The site posed a problem of mixed chemistry: a binder had to cover exposed helical leucines and a neighbouring proline-containing loop while accommodating the charged and polar groups around them. The target was a response regulator from Pleurocapsa sp. PCC 7319, possibly a single domain of it, and the starting design was an 81-residue helical minibinder. Nothing was measured experimentally; all structures and binding effects were computational predictions.

Target sequence: MINSILVVEDNEELQLLYKLVLELAGYQVATVNNEINILDFVEKIRPQLILMDTMMSGINGLQISRKIKENFDNRSLPVLLVSAINGIKDRQLADSKADSIIYKPFNPNDLTSQVKKLISH

Starting binder: MKSSEERILEELLKLFKGDDIEKFRRLLKAFFKFFSGKDDVEEVEEIVEKVAKRAKKQGGNYEKYKKIFDDVMEYLDEEDD

The predicted pose of the binder on its target:
């Protein structure tokens, strides 16, 4: 199985940076910036992990994470949220059913280590 | 041995053919703000200087890359203050 990651991010520069970091770590990466297509992309690609930026304009990444997790087929699919330190509250995080969160700023090794941890289990 | 940051910056440089310097600046600023963290300013300066010198060897305008480097470092310095 190819280690594939779906990156959900609407900022073009951040999309490219996530993709480069993860590809250099050996992952195959697909990117999405359109909320309408996210659930369809998950079913089509069947990624090993979803990296969800919660700071996207017009896109509620927390709601999308919850919708992904409500599908029984995706219960074991890790969702890693990315947020600013003050970007979400503990209740919002819990309601999202995401598996983990990483706070900006972080270095590339922090990101790849978190991804490896989530995929390995 | 190349660090993860140095490898990423080298790939960024390969993506630019010298025709969109403002996008290159935005990517460098985003990289240092969101991915490099803030635990080693000296290492960040070393990485960016290597990128600037490589661009100069490729016939690029050293002053343009030097200005980009200075802007990024000033930006990071303001956040750390």
């Amino acid at each position: 199985m190819i280690n594939s990651i779906l990156v959900v991010e609407d900022n073009e520069e951040l999309q490219l940076l996530y993709k480069l970091v993860l590809e250099l770590a050996g992952y195959q990466v697909a990117t999405v910036n359109n909320e309408i297509n996210i659930l369809d992309f998950v079913e089509k690609i069947r990624p090993q992990l979803i990296l969800m930026d919660t700071m996207m304009s017009g896109i509620n990444g927390l709601q999308i994470s919850r919708k992904i997790k409500e599908n029984f087929d995706n219960r074991s699919l890790p969702v890693l949220l990315v947020s600013a330190i003050n970007g979400i509250k503990d209740r919002q995080l819990a309601d999202s059913k995401a598996d983990s969160i990483i706070y900006k700023p972080f270095n590339p090794n922090d990101l790849t280590s978190q991804v490896k941890k989530l995929i390995s289990h | 041995m190349k660090s993860s940051e140095e490898r990423i910056l080298e790939e960024l440089l390969k993506l630019f053919k010298g025709d969109d310097i403002e996008k290159f600046r935005r990517l460098l600023k985003a990289f240092f703000k969101f991915f490099s963290g803030k635990d080693d300013v000296e290492e960040v300066e070393e990485i960016v200087e290597k990128v600037a010198k490589r661009a100069k060897k490729q016939g690029g305008n050293y002053e343009k890359y030097k200005k980009i480097f200075d802007d990024v470092m000033e930006y990071l310095d303001e956040e750390d203050d």

Each variant was made from, and compared with, the incumbent, the best design up to that point. All mutations were in the binder.

## Positions 5 and 12

The first variant had alanine in place of Glu5, which lay against target Pro108, and phenylalanine in place of Leu12, which touched target Leu17 and Leu20. Checked in silico, it looked like a severe downgrade. No reliable binding mode emerged, and neither mutation could be blamed individually.

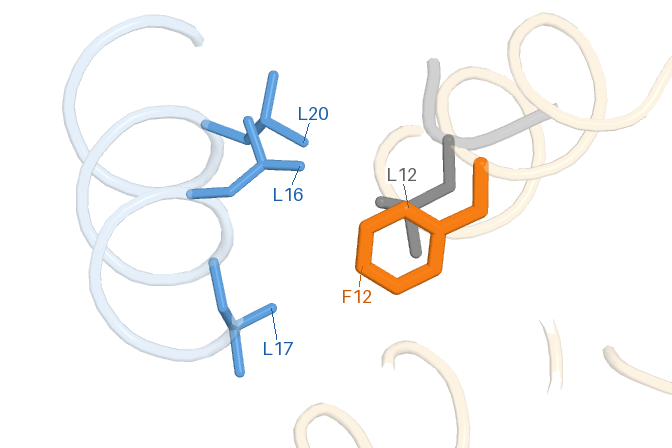
Phenylalanine in place of Leu12 near target Leu16, Leu17 and Leu20, with the old side chain gray, the new one orange and target residues blue. The close-ups each come from a single predicted structure, whose polar contacts are dashed; the discussion ignores those that don't recur across predictions.

## Positions 5 and 39

Leucine in place of Glu5, beside target Pro108, accompanied glutamine in place of Asp39, a loop residue without lasting target contact. Modelled in complex, the variant was seemingly a weaker binder. Its placement was uncertain, giving no sign that added hydrophobicity helped beside the proline.

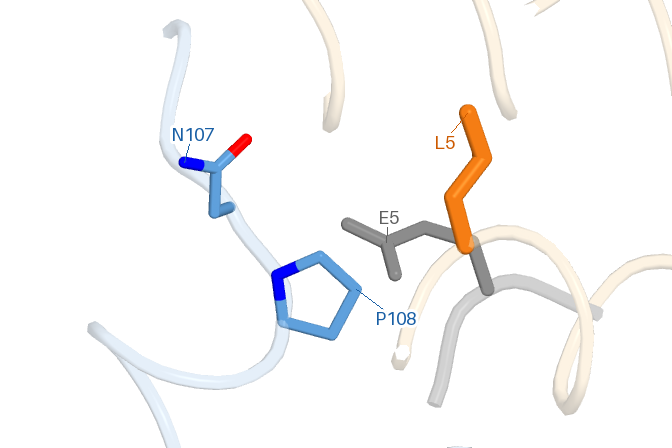
Leucine in place of Glu5, with target Asn107 and Pro108.

## Positions 7, 35, 62 and 73

Tyrosine replaced Arg7, which hydrogen-bonded to the backbone of target Leu24, and threonine replaced Phe35, which contacted target Leu17, Tyr18, Val21 and Phe106 through Pro108. Off the interface, glutamate replaced Tyr62 and leucine replaced Met73. The predicted complex was less stable. Its geometry was unresolved, although lost nonpolar packing at position 35 was one plausible cause.

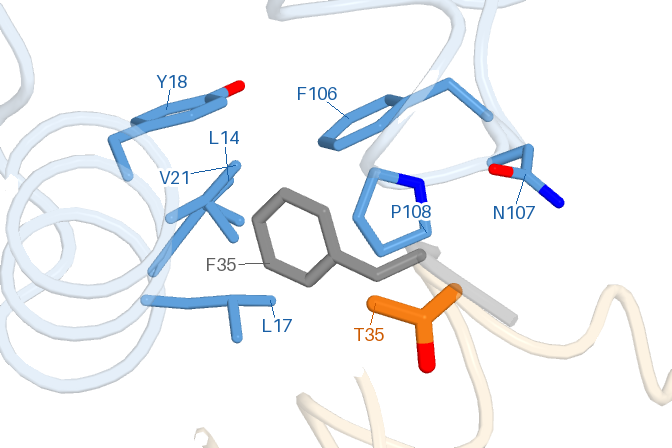
Threonine in place of Phe35, among target residues including Tyr18, Val21 and Phe106.

## Positions 7 and 30

This variant carried lysine in place of Arg7, the partner of target Leu24, and glycine in place of Ala30, which grazed target Leu17. Its predicted binding paralleled the incumbent's, and it was not retained. Lys7 only brushed Leu24, while Gly30 stayed marginally in touch with Leu17, suggesting that the arginine's hydrogen bond was dispensable.

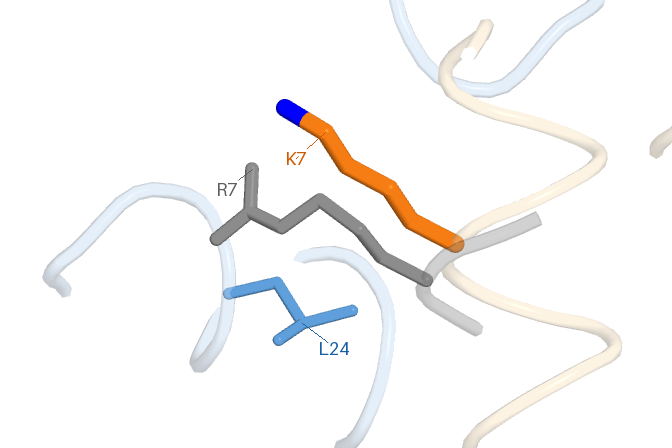
Lysine in place of Arg7, with target Leu24.

## Positions 11 and 12

Leucine in place of Glu11, which rested on target Leu20 and Leu24, was combined with phenylalanine in place of Leu12, over target Leu17 and Leu20. In silico, this looked like a major downgrade. No dependable complex formed. Both variants containing Phe12 had fared badly, hinting that the ring was too bulky, though it was never tested alone.

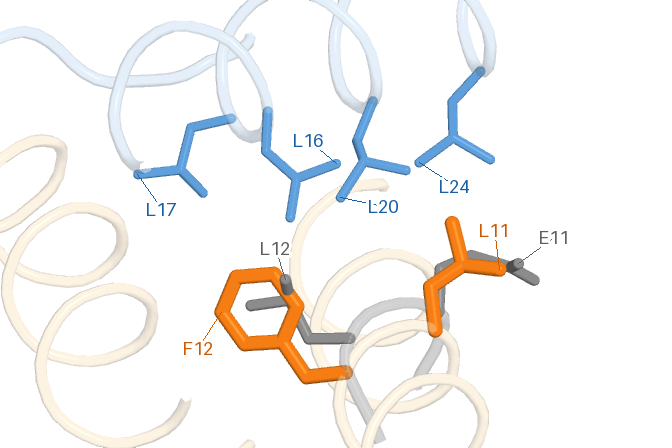
Leucine in place of Glu11 and phenylalanine in place of Leu12, with target Leu16, Leu17, Leu20 and Leu24.

## Positions 35 and 37

Tyrosine replaced Phe35 in the hydrophobic patch around target Tyr18 and Phe106, and alanine replaced Gly37, a loop residue skimming target Pro105 and Phe106. The modelled variant appeared to bind more weakly. Its position was unsettled; burying a hydroxyl or restricting the loop might each have been costly.

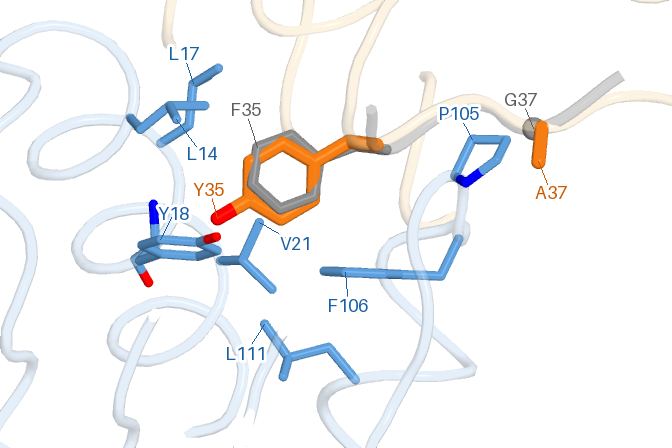
Tyrosine in place of Phe35 and alanine in place of Gly37, near target Tyr18, Val21, Pro105 and Phe106.

## Position 37

Aspartate was placed alone at Gly37, again beside target Pro105 and Phe106. The complex was predicted to be more stable, and the variant became the incumbent. Asp37 hydrogen-bonded to target Asn107, while the backbone bond from binder Phe35 to that residue disappeared. The new bond apparently outweighed both this loss and the nearby like charge of target Asp110.

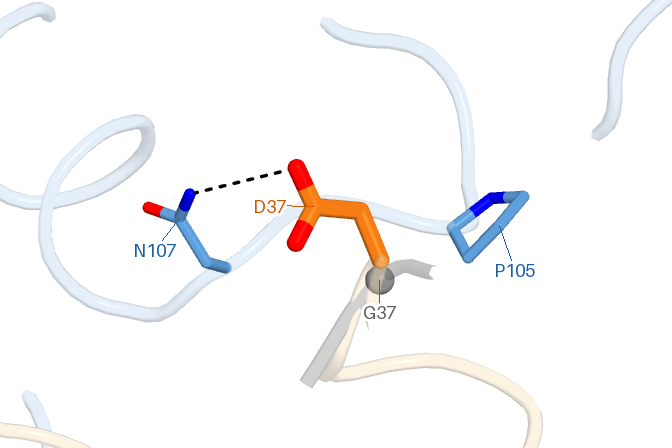
Aspartate in place of Gly37, with target Pro105 and Asn107.

## Positions 11 and 31

Glutamine stood in place of Glu11, which touched target Leu20 and Leu24, and alanine in place of Phe31, which covered target Leu17. Predicted binding fell far below the incumbent's. No credible arrangement was found. Removing the ring probably left a hydrophobic gap, although the lost charge could also have mattered.

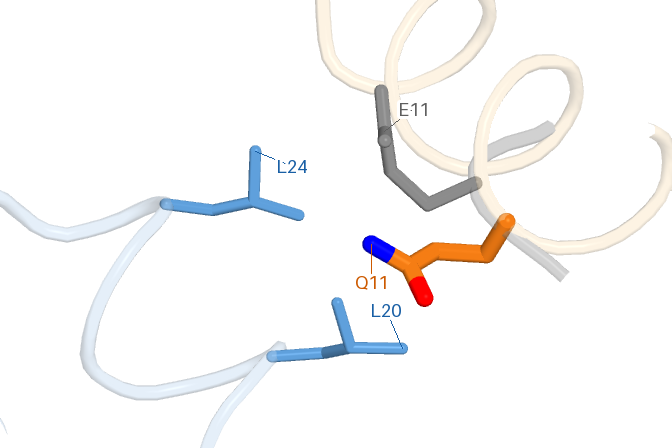
Glutamine in place of Glu11 near target Leu20 and Leu24, with the variant laid onto the earlier design's pose.

## Position 35

Valine was introduced in place of Phe35, then contacting target Leu14, Leu17, Tyr18 and Phe106. Computationally it looked like an even exchange, and the incumbent stood. Val35 kept Leu17 and Phe106 and reached target Pro108, implying that a smaller hydrocarbon could serve for the aromatic ring.

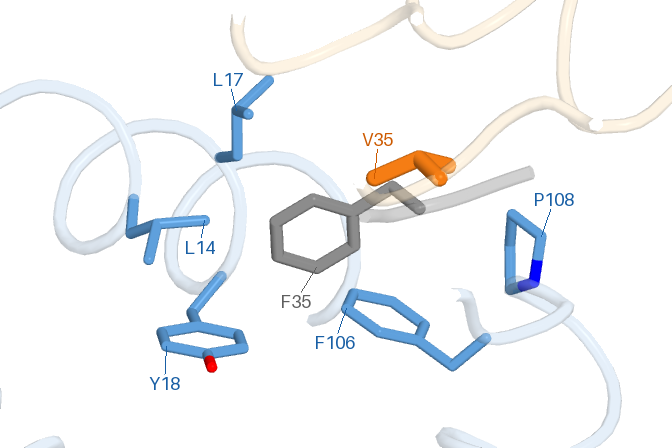
Valine in place of Phe35, with target Leu14, Leu17, Tyr18, Phe106 and Pro108.

## Position 5

The sole mutation was arginine in place of Glu5, next to target Pro108. The modelled variant was seemingly a much weaker binder. No trustworthy docking remained to explain this, but reversing the charge may have been unfavorable near the start of the binder's first helix, where acidic residues suit the helix dipole.

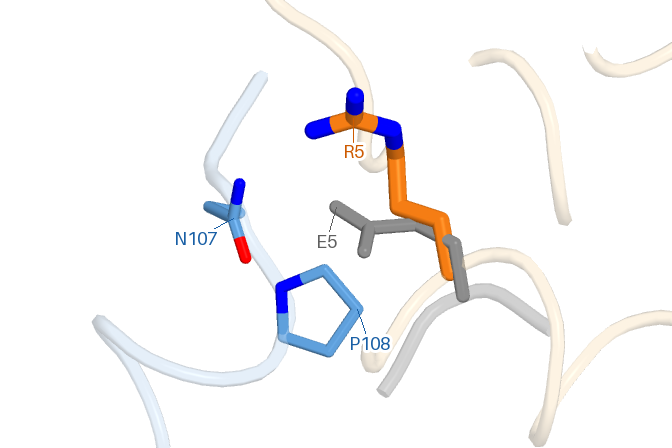
Arginine in place of Glu5, with target Asn107 and Pro108.

## Positions 26 and 27

In the second helix, lysine replaced Arg26, which formed a salt bridge with target Glu13, and valine replaced Leu27, which touched target Glu13 and Leu16. The computed complex was more stable, and both mutations were carried forward. Lys26 lay against Glu13 without the salt bridge, and Val27 met Glu13 and target Leu17. Binder Phe16 gained contact with target Leu16, and binder Ser4 packed against target Asn109, so the smaller pair perhaps let the helices seat better.

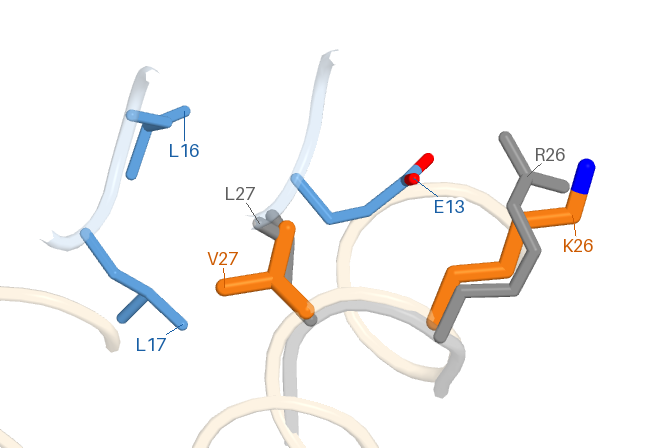
Lysine in place of Arg26 and valine in place of Leu27, with target Glu13, Leu16 and Leu17.

## Positions 5 and 23

Lysine in place of Glu5, against target Pro108, came with arginine in place of Lys23, which grazed target Glu12 and Leu16. The variant underperformed the incumbent in predicted binding. Lys5 scarcely reached target Asn107 and Pro108, and Arg23 only skimmed Leu16. Binder Ser4 traded its packing for a hydrogen bond to target Asn109. A positive charge at position 5 again seemed unsuitable, although it was not isolated here.

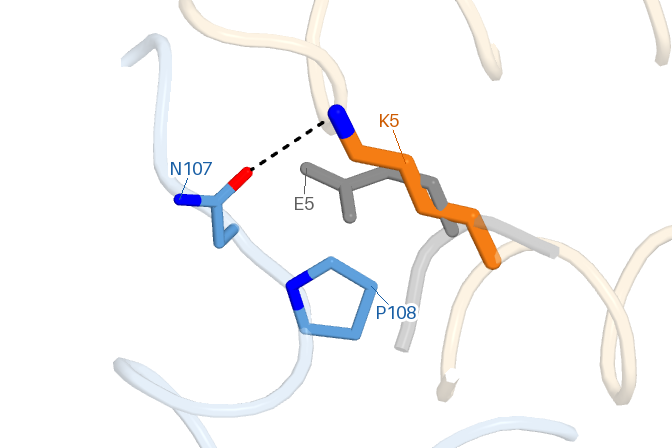
Lysine in place of Glu5, with target Asn107 and Pro108.

## Positions 10, 21, 34 and 45

Leucine replaced Phe34, which touched target Leu14 and Lys104 and shared a backbone hydrogen bond with target Phe106. Away from the target, phenylalanine replaced Glu10, serine replaced Ile21 and aspartate replaced Glu45. In silico this looked like an upgrade, and it became the incumbent. Leu34 kept the old interactions and added packing against target Leu17, Tyr18 and Phe106. Binder Phe35 shifted from Leu14 and Tyr18 toward target Pro108, and binder Ser36 lost its backbone bond to Phe106. Leucine may have fitted the patch better, but credit belonged to the whole set.

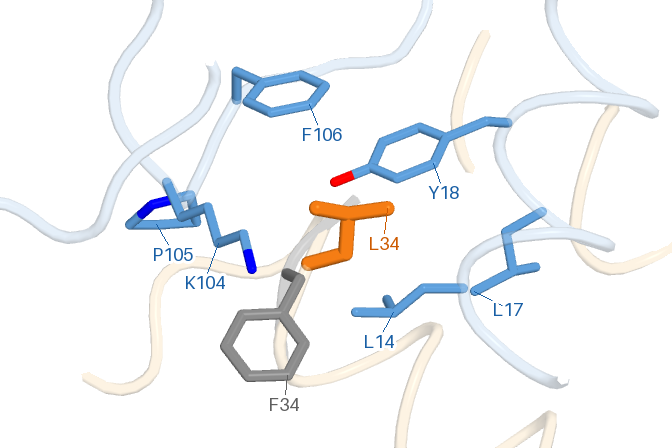
Leucine in place of Phe34, among target Leu14, Leu17, Tyr18, Lys104 and Phe106.

## Position 35 revisited

Aspartate was put in place of Phe35, now resting on target Val21, Phe106 and Pro108. The modelled variant seemed a far weaker binder. It adopted no convincing orientation, probably because burying a carboxylate against nonpolar groups would strip away its water without compensation.

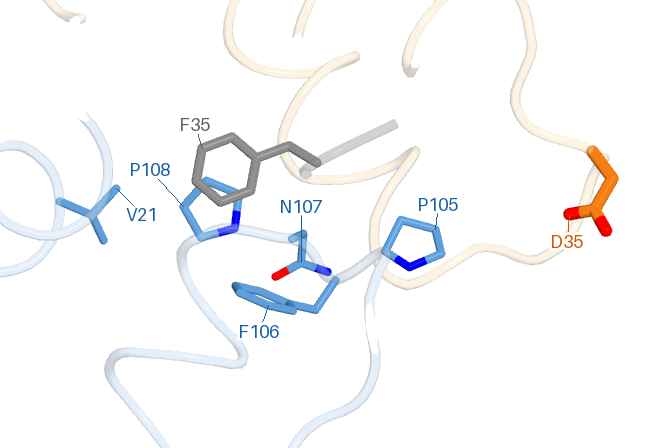
Aspartate in place of Phe35 near target Val21, Phe106 and Pro108, with the variant laid onto the earlier design's pose.

## Positions 12 and 29

Alanine replaced Leu12, over target Leu17 and Leu20, and arginine replaced Lys29, which had no persistent target contact. The predicted complex was much less stable. Ala12 hardly reached either leucine, binder Glu11 lost target Leu20 and Leu24, and binder Val27 lost Leu17. New contacts from binder Ala30 to target Glu13 and Leu14 did not compensate, and a methyl group was probably too small at position 12.

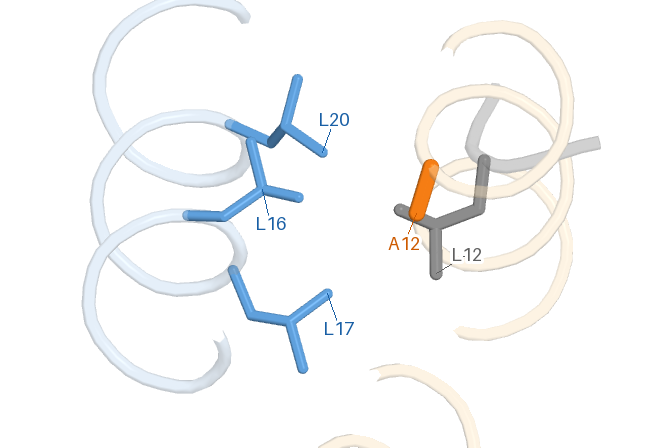
Alanine in place of Leu12, with target Leu16, Leu17 and Leu20.

## Positions 12, 27, 59 and 72

Isoleucine replaced Leu12, against target Leu17 and Leu20, and methionine replaced Val27, against target Glu13, Leu16 and Leu17. Outside the interface, proline replaced Gly59 and leucine replaced Val72. Predicted binding trailed the incumbent's by a wide margin. Met27 kept valine's partners, but Ile12 lost Leu20, binder Leu15 and Phe16 left target Leu16, and binder Phe35 left target Val21. Altered side-chain shape may have displaced the first helix, though no mutation was isolated.

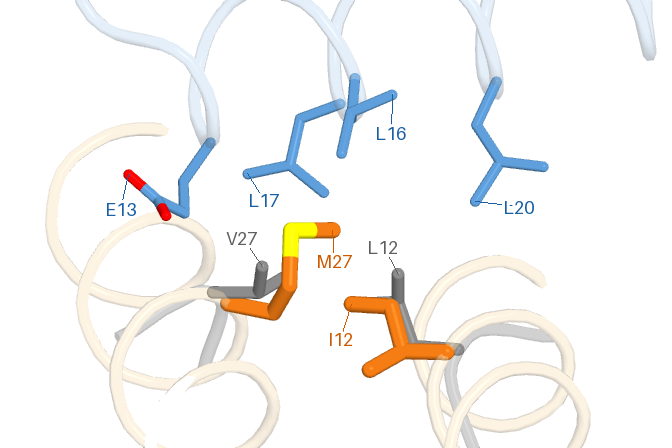
Isoleucine in place of Leu12 and methionine in place of Val27, with target Glu13, Leu16, Leu17 and Leu20.

## Positions 35 and 74

Aspartate in place of Phe35, over target Val21, Phe106 and Pro108, was paired with aspartate in place of Glu74, off the interface. The calculation indicated a steep downgrade. The binder again found no definite position, and Asp35, already harmful alone, was the likely cause.

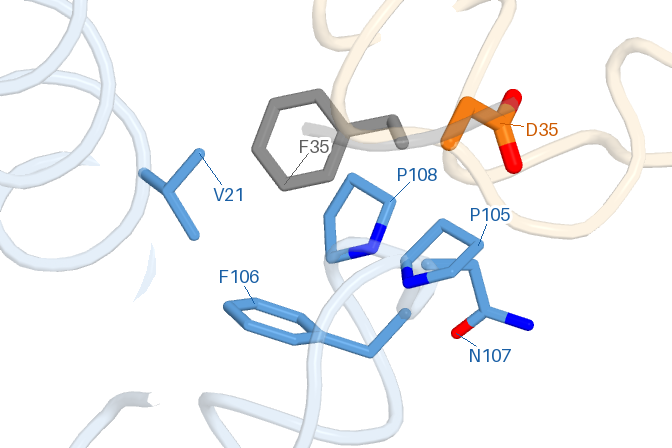
Aspartate in place of Phe35, with target residues including Val21, Phe106 and Pro108.

## Positions 11, 12, 16 and 31

Isoleucine replaced Glu11, valine replaced Leu12, tyrosine replaced Phe16 and histidine replaced Phe31. Together the original residues covered target Leu16, Leu17, Leu20 and Leu24. In the model, the variant was apparently a much poorer binder. Its contacts could not be assigned reliably, but shorter reach at position 12 and added polarity at 16 and 31 plausibly suited these leucines badly.

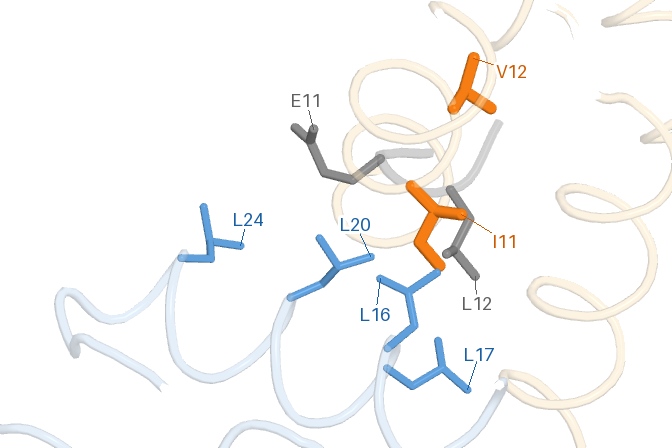
Isoleucine in place of Glu11 and valine in place of Leu12, with target Leu16, Leu17, Leu20 and Leu24.

## Position 30

Glycine stood alone in place of Ala30, which lightly touched target Glu13, Leu14 and Leu17. The computed complex was far less stable. Gly30 still grazed Leu14 and Leu17, but binder Phe16 and Val27 lost target Leu16. Glycine can loosen a helix, yet it had been tolerated earlier alongside Lys7, so its cost apparently depended on the surrounding sequence.

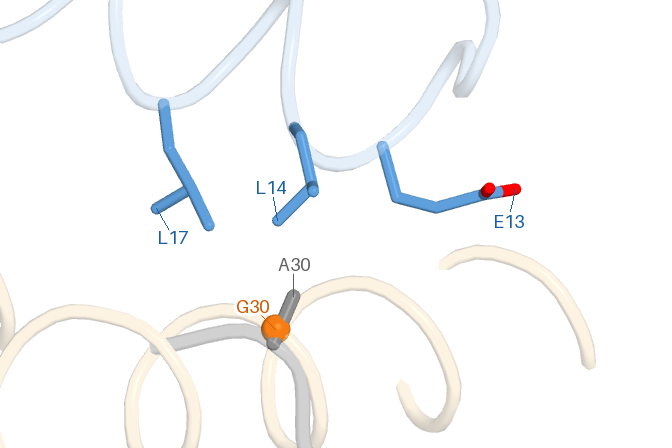
Glycine in place of Ala30, with target Glu13, Leu14 and Leu17.

## The resulting design

The best design combined Phe10, Ser21, Lys26, Val27, Leu34, Asp37 and Asp45. Its interface was modelled with confidence, and its predicted binding far exceeded that of the starting design.

Final binder: MKSSEERILFELLKLFKGDDSEKFRKVLKAFFKLFSDKDDVEEVDEIVEKVAKRAKKQGGNYEKYKKIFDDVMEYLDEEDD

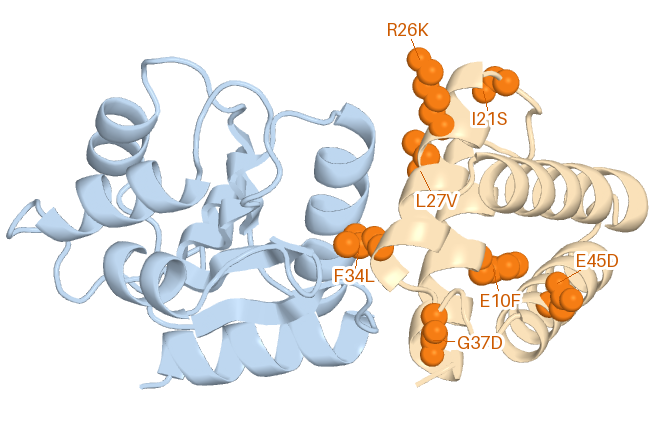
The whole final complex, with the target pale blue, the binder pale orange and side chains that differ from the start as orange spheres.

The predictions favored closely fitted nonpolar side chains along the target's helical face. Binder Ile8 covered target Val21 and Pro108, while binder Leu12, Leu15, Phe16, Val27 and Phe31 shared target Leu16, Leu17 and Leu20. Every variant that replaced Leu12 fared much worse, though always with other mutations present. Beside the target's loop, the preferred arrangement had leucine at binder position 34, backbone-bonded to target Phe106, and a hydrophobic residue at 35, where valine had matched phenylalanine in an earlier incumbent.

At the rim, the predictions favored keeping binder Glu5 beside target Pro108 and binder Glu11 over target Leu20 and Leu24, with binder Lys23 forming salt bridges to target Glu12 and Glu13. Aspartate was preferred to glycine at binder position 37, although its hydrogen bond did not persist in the final model. The binder changes to avoid were positive charge at position 5, a carboxylate at 35, altered size or branching at 12, probably loss of the phenyl ring at 31, and, in the final background, glycine at 30.